Designing a minibinder against a Bacteroidota cupin protein

A phenylalanine stands out from a strand of the target, a cupin type-2 domain-containing protein from Bacteroidota, and meets two of the three helices of a 69-residue minibinder. All structures and outcomes here are computed, not measured, and each verdict on binding reflects how a predicted interface is scored.

Target sequence: MNFKDIHTNEKDLETKILFTPNDGKAIAIRLANQAILKEHITTVPAFLICISGETLYEDEQGKSILLKNGDFTSIEPNVKHWLKAISESHLLLLK

Starting binder: SEEEAIKAFKEFLSREELKIFKEGVELAIKRLEKVIKEEGKGSPMEERALSILKIMLKILEKIEEMLEQ

This is the structural model for those sequences.
């Protein structure tokens, strides 16, 4: 199951798989102002990069990071996490 | 595939948004390069940053191809 098939958060969340390299997936994400990507768990390590805008990353281990242009964070496997766009944001998810 | 990636970008981003996206990708690449330079050689963060940098460079290459059209 992926973002393309299910939008379970606020409207104006758009995702697109850009390509699937042998090492994983590169996924583009657009979040409208105040959009929420609801709680999710990844089973593999992932890397989240904010390309434009401002998006808050938080997880159940207490990590809370405001990602701005060019900022990035790792996403630990098996840890619930969620995103909230403080402004319209474009992100890359590499996993 | 390359064809799928180009189609995905065209469906997701307008040409003006693609230019903005390119600038953000370039900034992230520069910051990844700084992480690699500042981390201890062979550290887990350096290794992960190098792997991610390779992917980001490929993404940038595709964006540049699309902007030439």
């Amino acid at each position: 199951m992926n973002f393309k098939d299910i939008h379970t958060n606020e409207k104006d969340l758009e995702t697109k798989i850009l390509f699937t390299p042998n090492d994983g997936k590169a996924i583009a994400i657009r979040l409208a102002n105040q959009a929420i990507l609801k709680e999710h768990i990844t089973t593999v390590p992932a890397f989240l990069i904010c390309i434009s805008g401002e998006t808050l990353y938080e997880d159940e281990q207490g990590k809370s990071i405001l990602l701005k242009n060019g900022d990035f964070t790792s996403i630990e496997p098996n840890v619930k996490h969620w995103l909230k766009a403080i402004s319209e944001s474009h992100l890359l998810l590499l996993k | 595939s390359e064809e799928e990636a180009i189609k995905a970008f065209k469906e997701f981003l307008s040409r003006e948004e693609l230019k903005i996206f390119k600038e953000g990708v370039e900034l992230a690449i520069k910051r990844l390069e700084k992480v690699i330079k500042e981390e201890g050689k062979g550290s887990p963060m350096e290794e992960r940053a190098l792997s991610i940098l390779k992917i980001m460079l490929k993404i940038l290459e595709k964006i540049e191809e699309m902007l030439e059209q």

That phenylalanine is the target's Phe47, touched by binder Leu32 and Ile52. The site runs across several strands, with hydrophobic target residues such as Phe19, Ile49, Phe72 and Leu92 alongside the charged Lys16, Arg30 and Asp71. Every edit is to the binder, and each mutant is made from the running best and compared with it.

The first mutant is Glu11→Asp, in helix 1, where the glutamate lies against target Lys16 and forms a salt bridge with it. Predicted binding is about the same, and the edit is not kept. The shorter aspartate has no steady contact, while binder Ile55 and Lys62 reach target Pro21 and Phe19, respectively. Either the bridge matters little or these gains offset its loss.

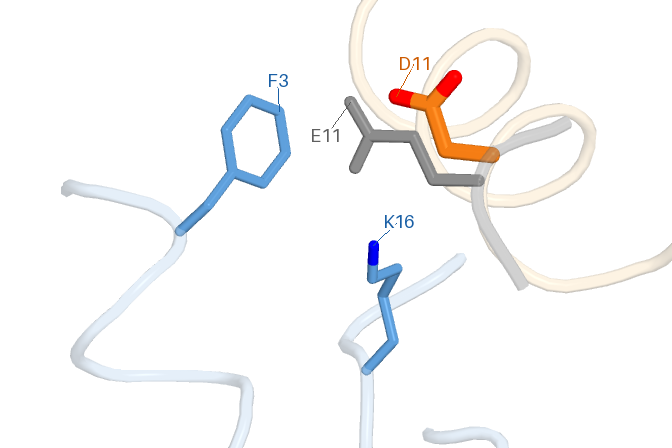
Glu11→Asp near target Phe3 and Lys16, with the old side chain gray, the new one orange and target residues blue. Throughout, dashed lines are the polar contacts of just the one model drawn; only those that persist from model to model count as bonds in the text.

Ile52→Phe changes a helix 3 residue that rests on target Phe47. The mutant is predicted to bind worse and is dropped. It cannot be placed reliably on the target, possibly because the ring needs more room than this spot offers.

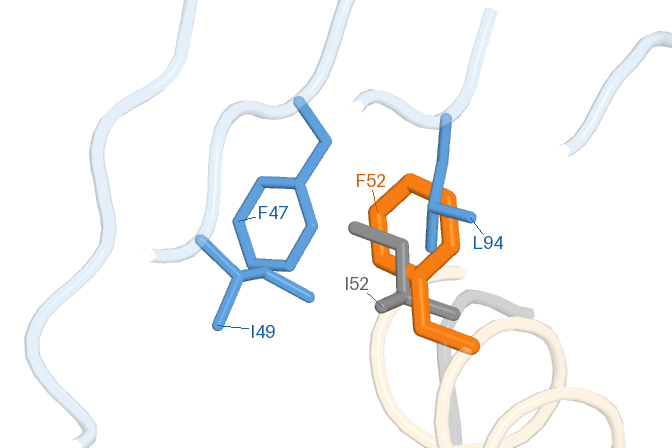
Ile52→Phe with target Phe47, Ile49 and Leu94.

Ile52→Ala replaces the same isoleucine on target Phe47. This mutant is a better predicted binder and becomes the running best. Alanine still touches Phe47, and binder Ile55 and Lys58 now meet target Pro21 and Phe19. A small side chain probably lets helix 3 settle more comfortably, which also fits the phenylalanine result.

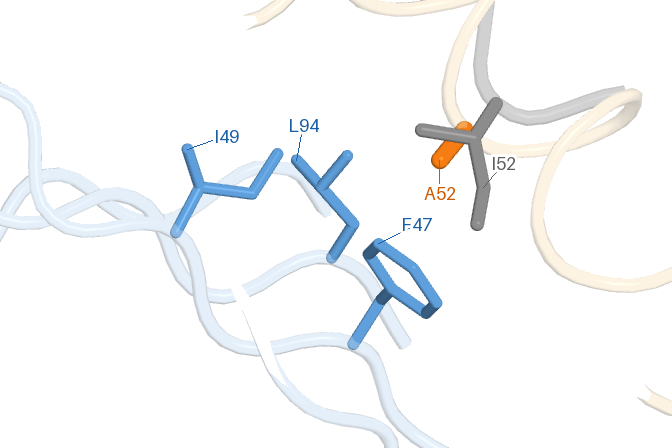
Ile52→Ala with target Phe47, Ile49 and Leu94.

The next mutant combines Ser1→Trp and Phe21→Arg. Ser1 has no steady contact, whereas Phe21, in helix 2, lies against target Ile51, His90 and Leu92. The pair is inferior by the score. Trp1 finds no partner, and Arg21 keeps Ile51 and hydrogen bonds to His90 but loses Leu92. Binder Ala5 and Ala8 also lose contacts. A charge on this largely hydrophobic patch is a plausible cause, though neither edit is tested alone.

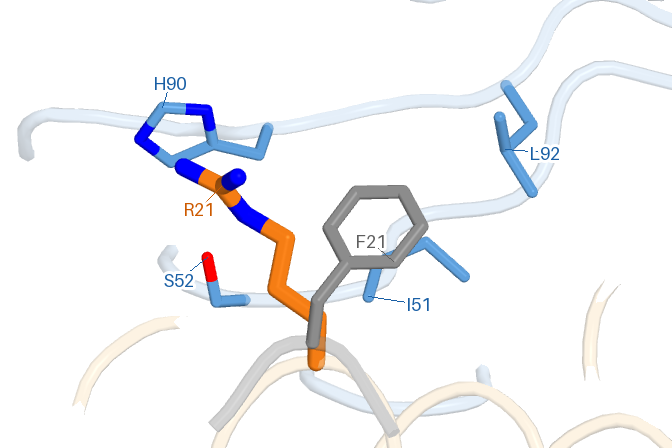
Phe21→Arg among target Ile51, His90 and Leu92.

Glu17→Lys and Ala28→Tyr both fall in helix 2, where Glu17 forms a salt bridge with target Arg30 and the binder's Ala28 sits on target Gly70. The result is expected to be a far weaker binder, and no dependable bound structure emerges. Lysine could repel Arg30 and tyrosine could collide with the target backbone, but this mutant cannot separate the two.

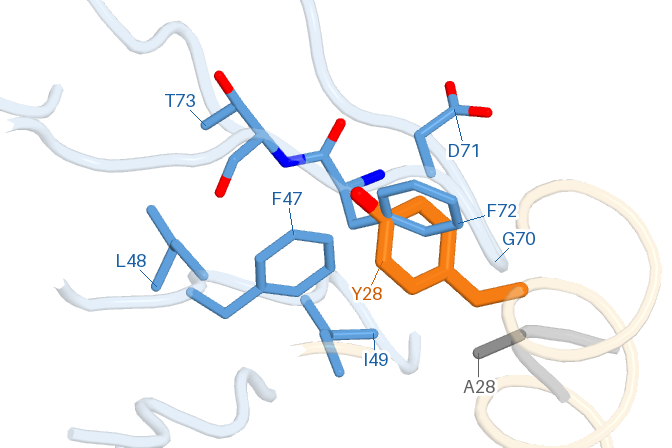
Ala28→Tyr laid onto the earlier design's pose, near target Phe47, Ile49, Gly70 and Phe72.

Arg31→Lys comes with Pro44→Arg. In helix 2, Arg31 hydrogen bonds to the backbone of target Asn69, lies across Gly70 and Phe72, and pairs with Asp71. Pro44, in helix 3, has no steady contact. The mutant is superior by the score, and both edits are carried forward. Lys31 retains all the arginine's contacts, and Arg44 adds a salt bridge to target Glu76. That bridge is the visible difference, but either edit could be responsible.

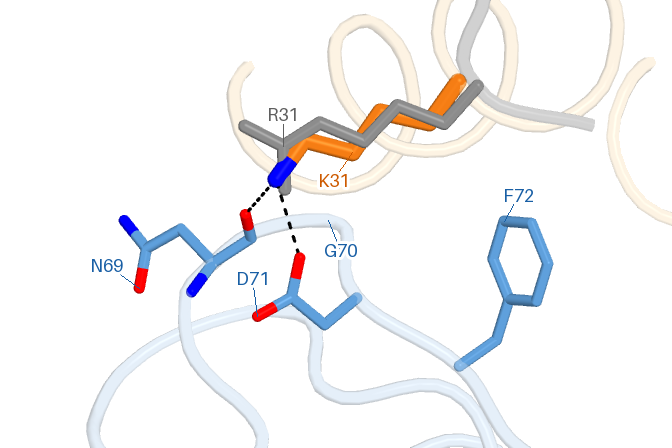
Arg31→Lys with target Asn69, Gly70, Asp71 and Phe72.

Lys31→Arg is then paired with Lys62→Ala. Lys31 holds the target stretch from Asn69 to Phe72, while Lys62, in helix 3, has no lasting partner. This mutant is predicted to bind far worse. Arg31 keeps the packing and the Asp71 bridge but lacks the hydrogen bond to Asn69, and binder Arg44 loses target Glu76. These losses may contribute, although the blame cannot be divided between the edits.

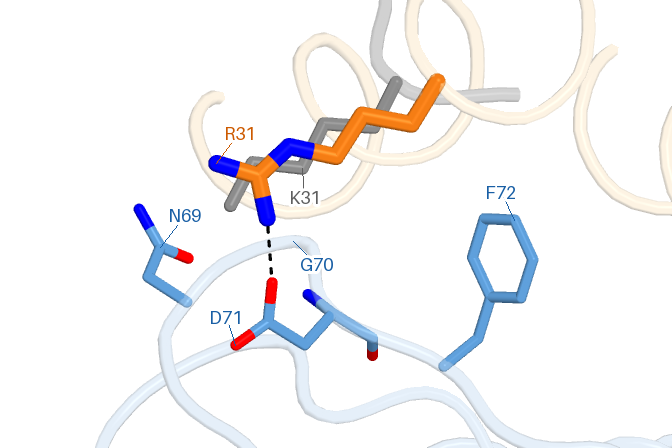
Lys31→Arg with target Asn69, Gly70, Asp71 and Phe72.

Lys58→Arg alters a helix 3 residue that only grazes target Phe19. The score is essentially unchanged, so lysine stays. Arginine lies more fully against the ring, but the added contact appears to be worth little.

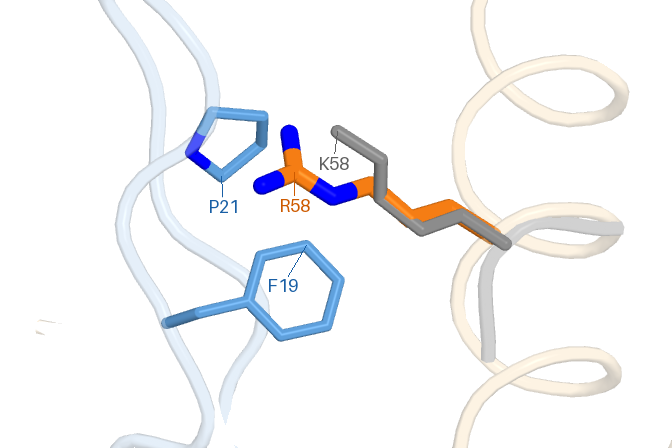
Lys58→Arg beside target Phe19 and Pro21.

Val35→Phe enlarges a helix 2 side chain that touches target Phe72. The mutant is expected to bind about as well as the running best and is not adopted. Phe35 keeps that contact, and binder Met45 and Arg48 come to rest on target Phe47. The position seems to have room for a ring without needing one.

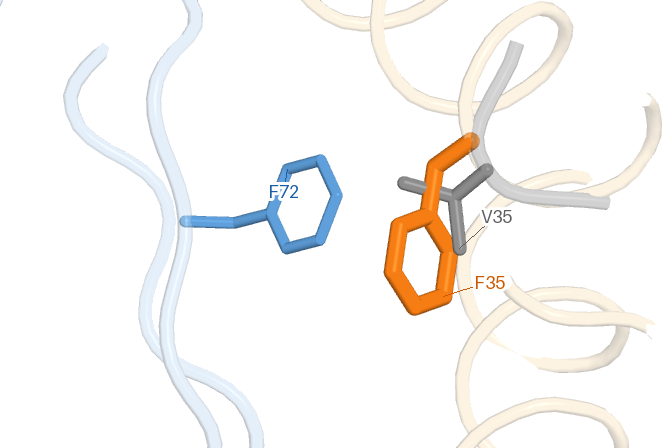
Val35→Phe beside target Phe72.

Leu32→Val shortens the helix 2 residue that spans target Phe47 and Phe72. It gives a far poorer predicted binder. Valine reaches only Phe72, and binder Met56 loses target Leu92, although binder Arg48 picks up target Pro45. Leucine's length is probably needed to engage both rings, and valine's branching near the backbone also suits a helix less well.

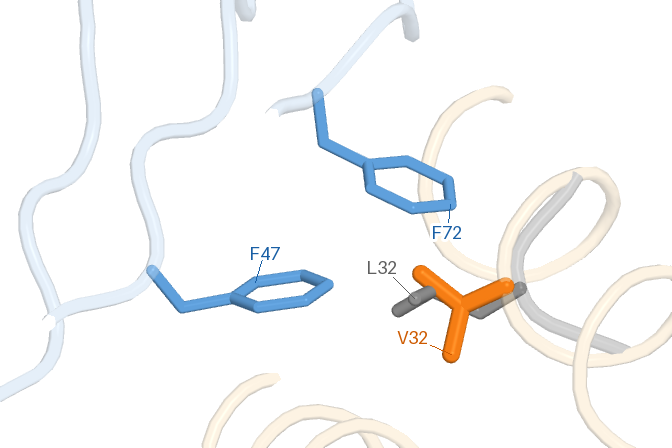
Leu32→Val with target Phe47 and Phe72.

In helix 3, Met56→Tyr replaces a side chain lying on target Ile49 and Leu92. The mutant is far inferior by the score, and its position on the target is uncertain. Flexible methionine can mould itself to these aliphatic residues, whereas a rigid ring with a polar tip probably cannot.

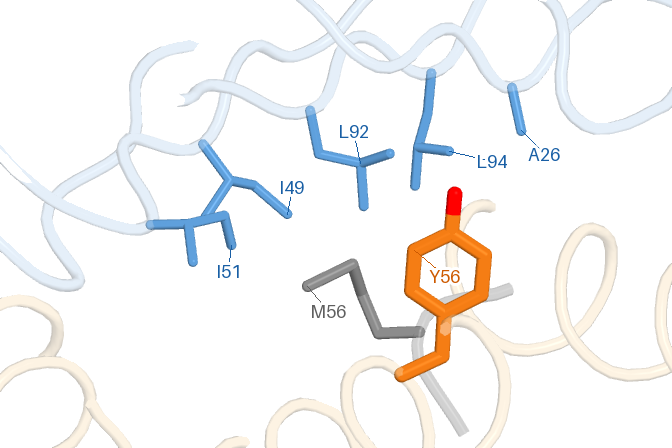
Met56→Tyr among target Ile49, Ile51, Leu92 and Leu94.

Ala28→Tyr now appears alone, at the binder alanine facing target Gly70. It is predicted to bind far worse, again without a reliable pose. Glycine has no side chain, so a helix can approach it closely, and tyrosine likely prevents that approach. This edit is enough for a large loss, which leaves the effect of the earlier Glu17→Lys unknown.

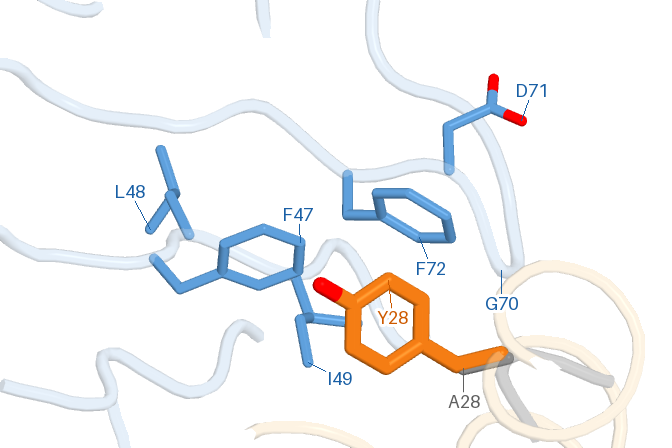
Ala28→Tyr overlaid on the earlier design's pose, with target Phe47, Ile49, Gly70 and Phe72.

Leu32→Tyr and Arg44→Met change the leucine on target Phe47 and Phe72 and the arginine paired with target Glu76. A far weaker binder is expected, and the complex is too uncertain for contacts to be read. Tyrosine may crowd the two rings, and methionine cannot form a salt bridge, but neither effect is isolated here.

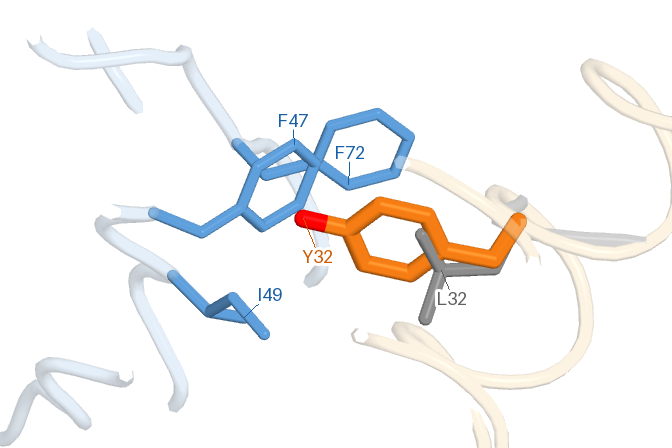
Leu32→Tyr laid onto the earlier design's pose, with target Phe47, Ile49 and Phe72.

Arg44→Pro restores the starting residue in place of the arginine that bridges to target Glu76. Predicted binding hardly moves, and the running best keeps Arg44. Proline makes no steady contact, so the bridge looks dispensable. This points to Arg31→Lys as the likelier source of the earlier joint gain, although its unchanged contacts do not explain why.

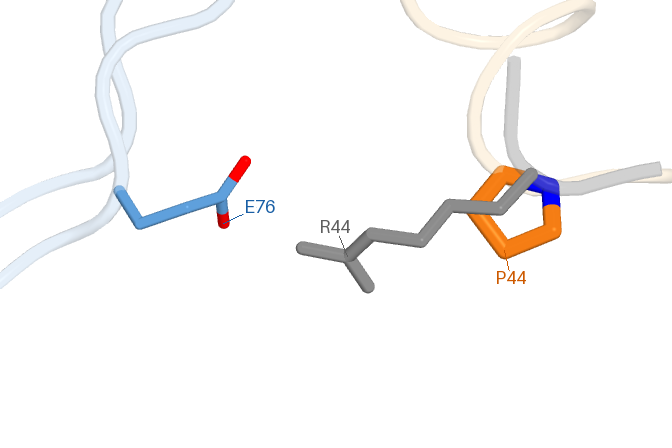
Arg44→Pro near target Glu76.

Leu32→Thr puts a small polar residue where leucine meets target Phe47 and Phe72. This is a far poorer predicted binder. Threonine misses Phe47 and only brushes Phe72, while binder Ile55 and Met56 lose target Phe19 and Leu92, respectively. As with valine, a short side chain here seems to disturb the seating of helix 3 as well.

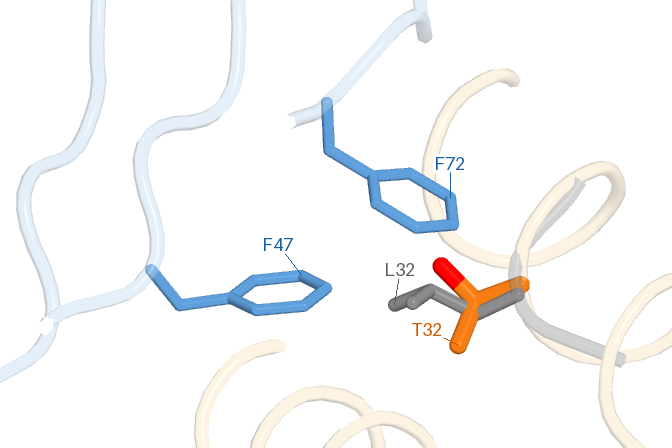
Leu32→Thr with target Phe47 and Phe72.

Lys62→Leu edits a helix 3 lysine with no steady hold on the target. The mutant is predicted to bind better and becomes the running best. Leucine makes only glancing contact with target Phe19. It may extend the hydrophobic face or steady the helix, but so light a touch does not fully explain the gain.

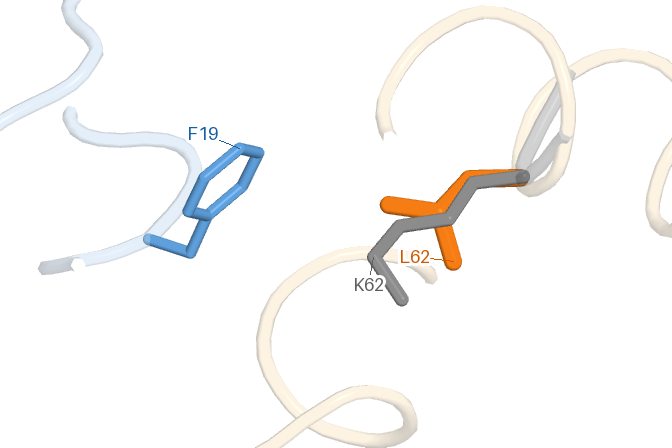
Lys62→Leu beside target Phe19.

Lys10→Arg is combined with Arg44→Pro. Lys10, in helix 1, has no regular target partner, and Arg44 pairs with target Glu76. The mutant is about level by the score, and neither edit is kept. Neither new residue holds a contact, again suggesting that this salt bridge adds little.

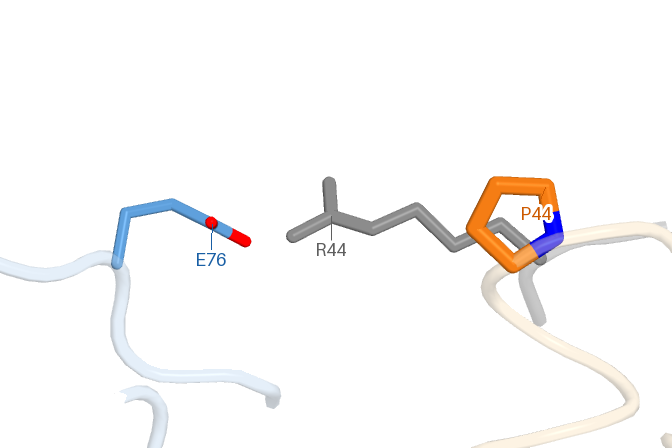
Arg44→Pro with target Glu76.

Glu11→Gln accompanies Gly24→His. Glu11 lies against target Lys16 in a salt bridge, and Gly24, in helix 2, just skims target Ile51 and Gly70. The mutant is expected to be a far weaker binder. Gln11 hydrogen bonds to Lys16, while His24 bonds to the Ile51 backbone and presses on target Ile51 and Asn69. Binder Ala5 and Met56 gain contacts, but binder Ala8 loses target Leu18, and binder Phe12 loses target Glu14 and Thr15. Since aspartate at position 11 gives up the bridge without penalty, the bulk of histidine is the likelier cause, though it is not tested alone.

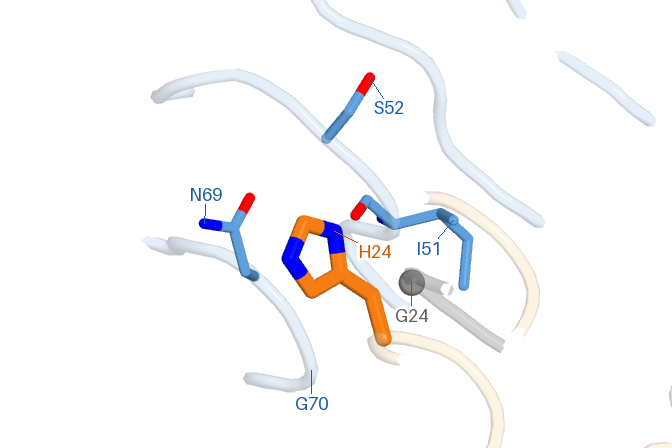
Gly24→His among target Ile51, Ser52, Asn69 and Gly70.

The best design overall carries Arg31→Lys, Pro44→Arg, Ile52→Ala and Lys62→Leu. It is predicted to bind far better than the start, and its interface is modelled with confidence.

Final binder: SEEEAIKAFKEFLSREELKIFKEGVELAIKKLEKVIKEEGKGSRMEERALSALKIMLKILELIEEMLEQ

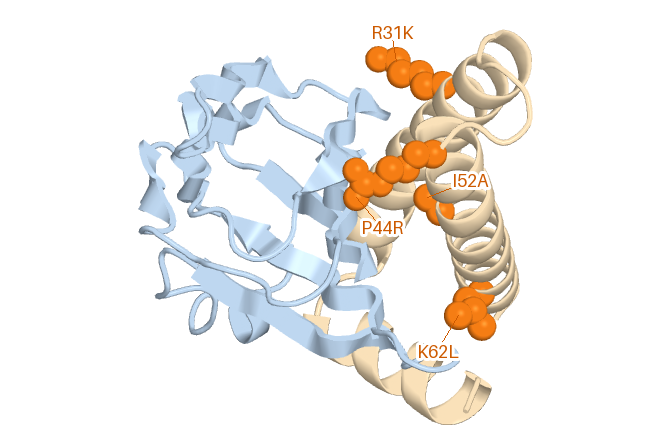
The final complex, with the target pale blue, the binder pale orange and side chains that differ from the start as orange spheres.

Against this target, the predictions favor a closely fitted hydrophobic face. They prefer leucine at binder position 32, reaching target Phe47 and Phe72, and flexible methionine at 56, on target Ile49 and Leu92. Small residues are favored where the helices appear to run close to the strands: alanine at 52 over target Phe47, alanine at 28 over target Gly70 and, less certainly, glycine at 24. Binder Phe21 is probably best left hydrophobic, and leucine is preferred to lysine at 62, near target Phe19. Binder Phe12, Ile55 and Ile59 also carry the modelled interface, but are untested.

Among polar contacts, the predictions lean toward lysine at binder position 31, engaging target Asn69 and Asp71, while the salt bridges from binder positions 11 and 44 look optional. Larger side chains at binder positions 35 and 58 add contact without predicted benefit. The changes to avoid are aromatic rings at binder positions 28, 52 and 56, and a shorter side chain at 32.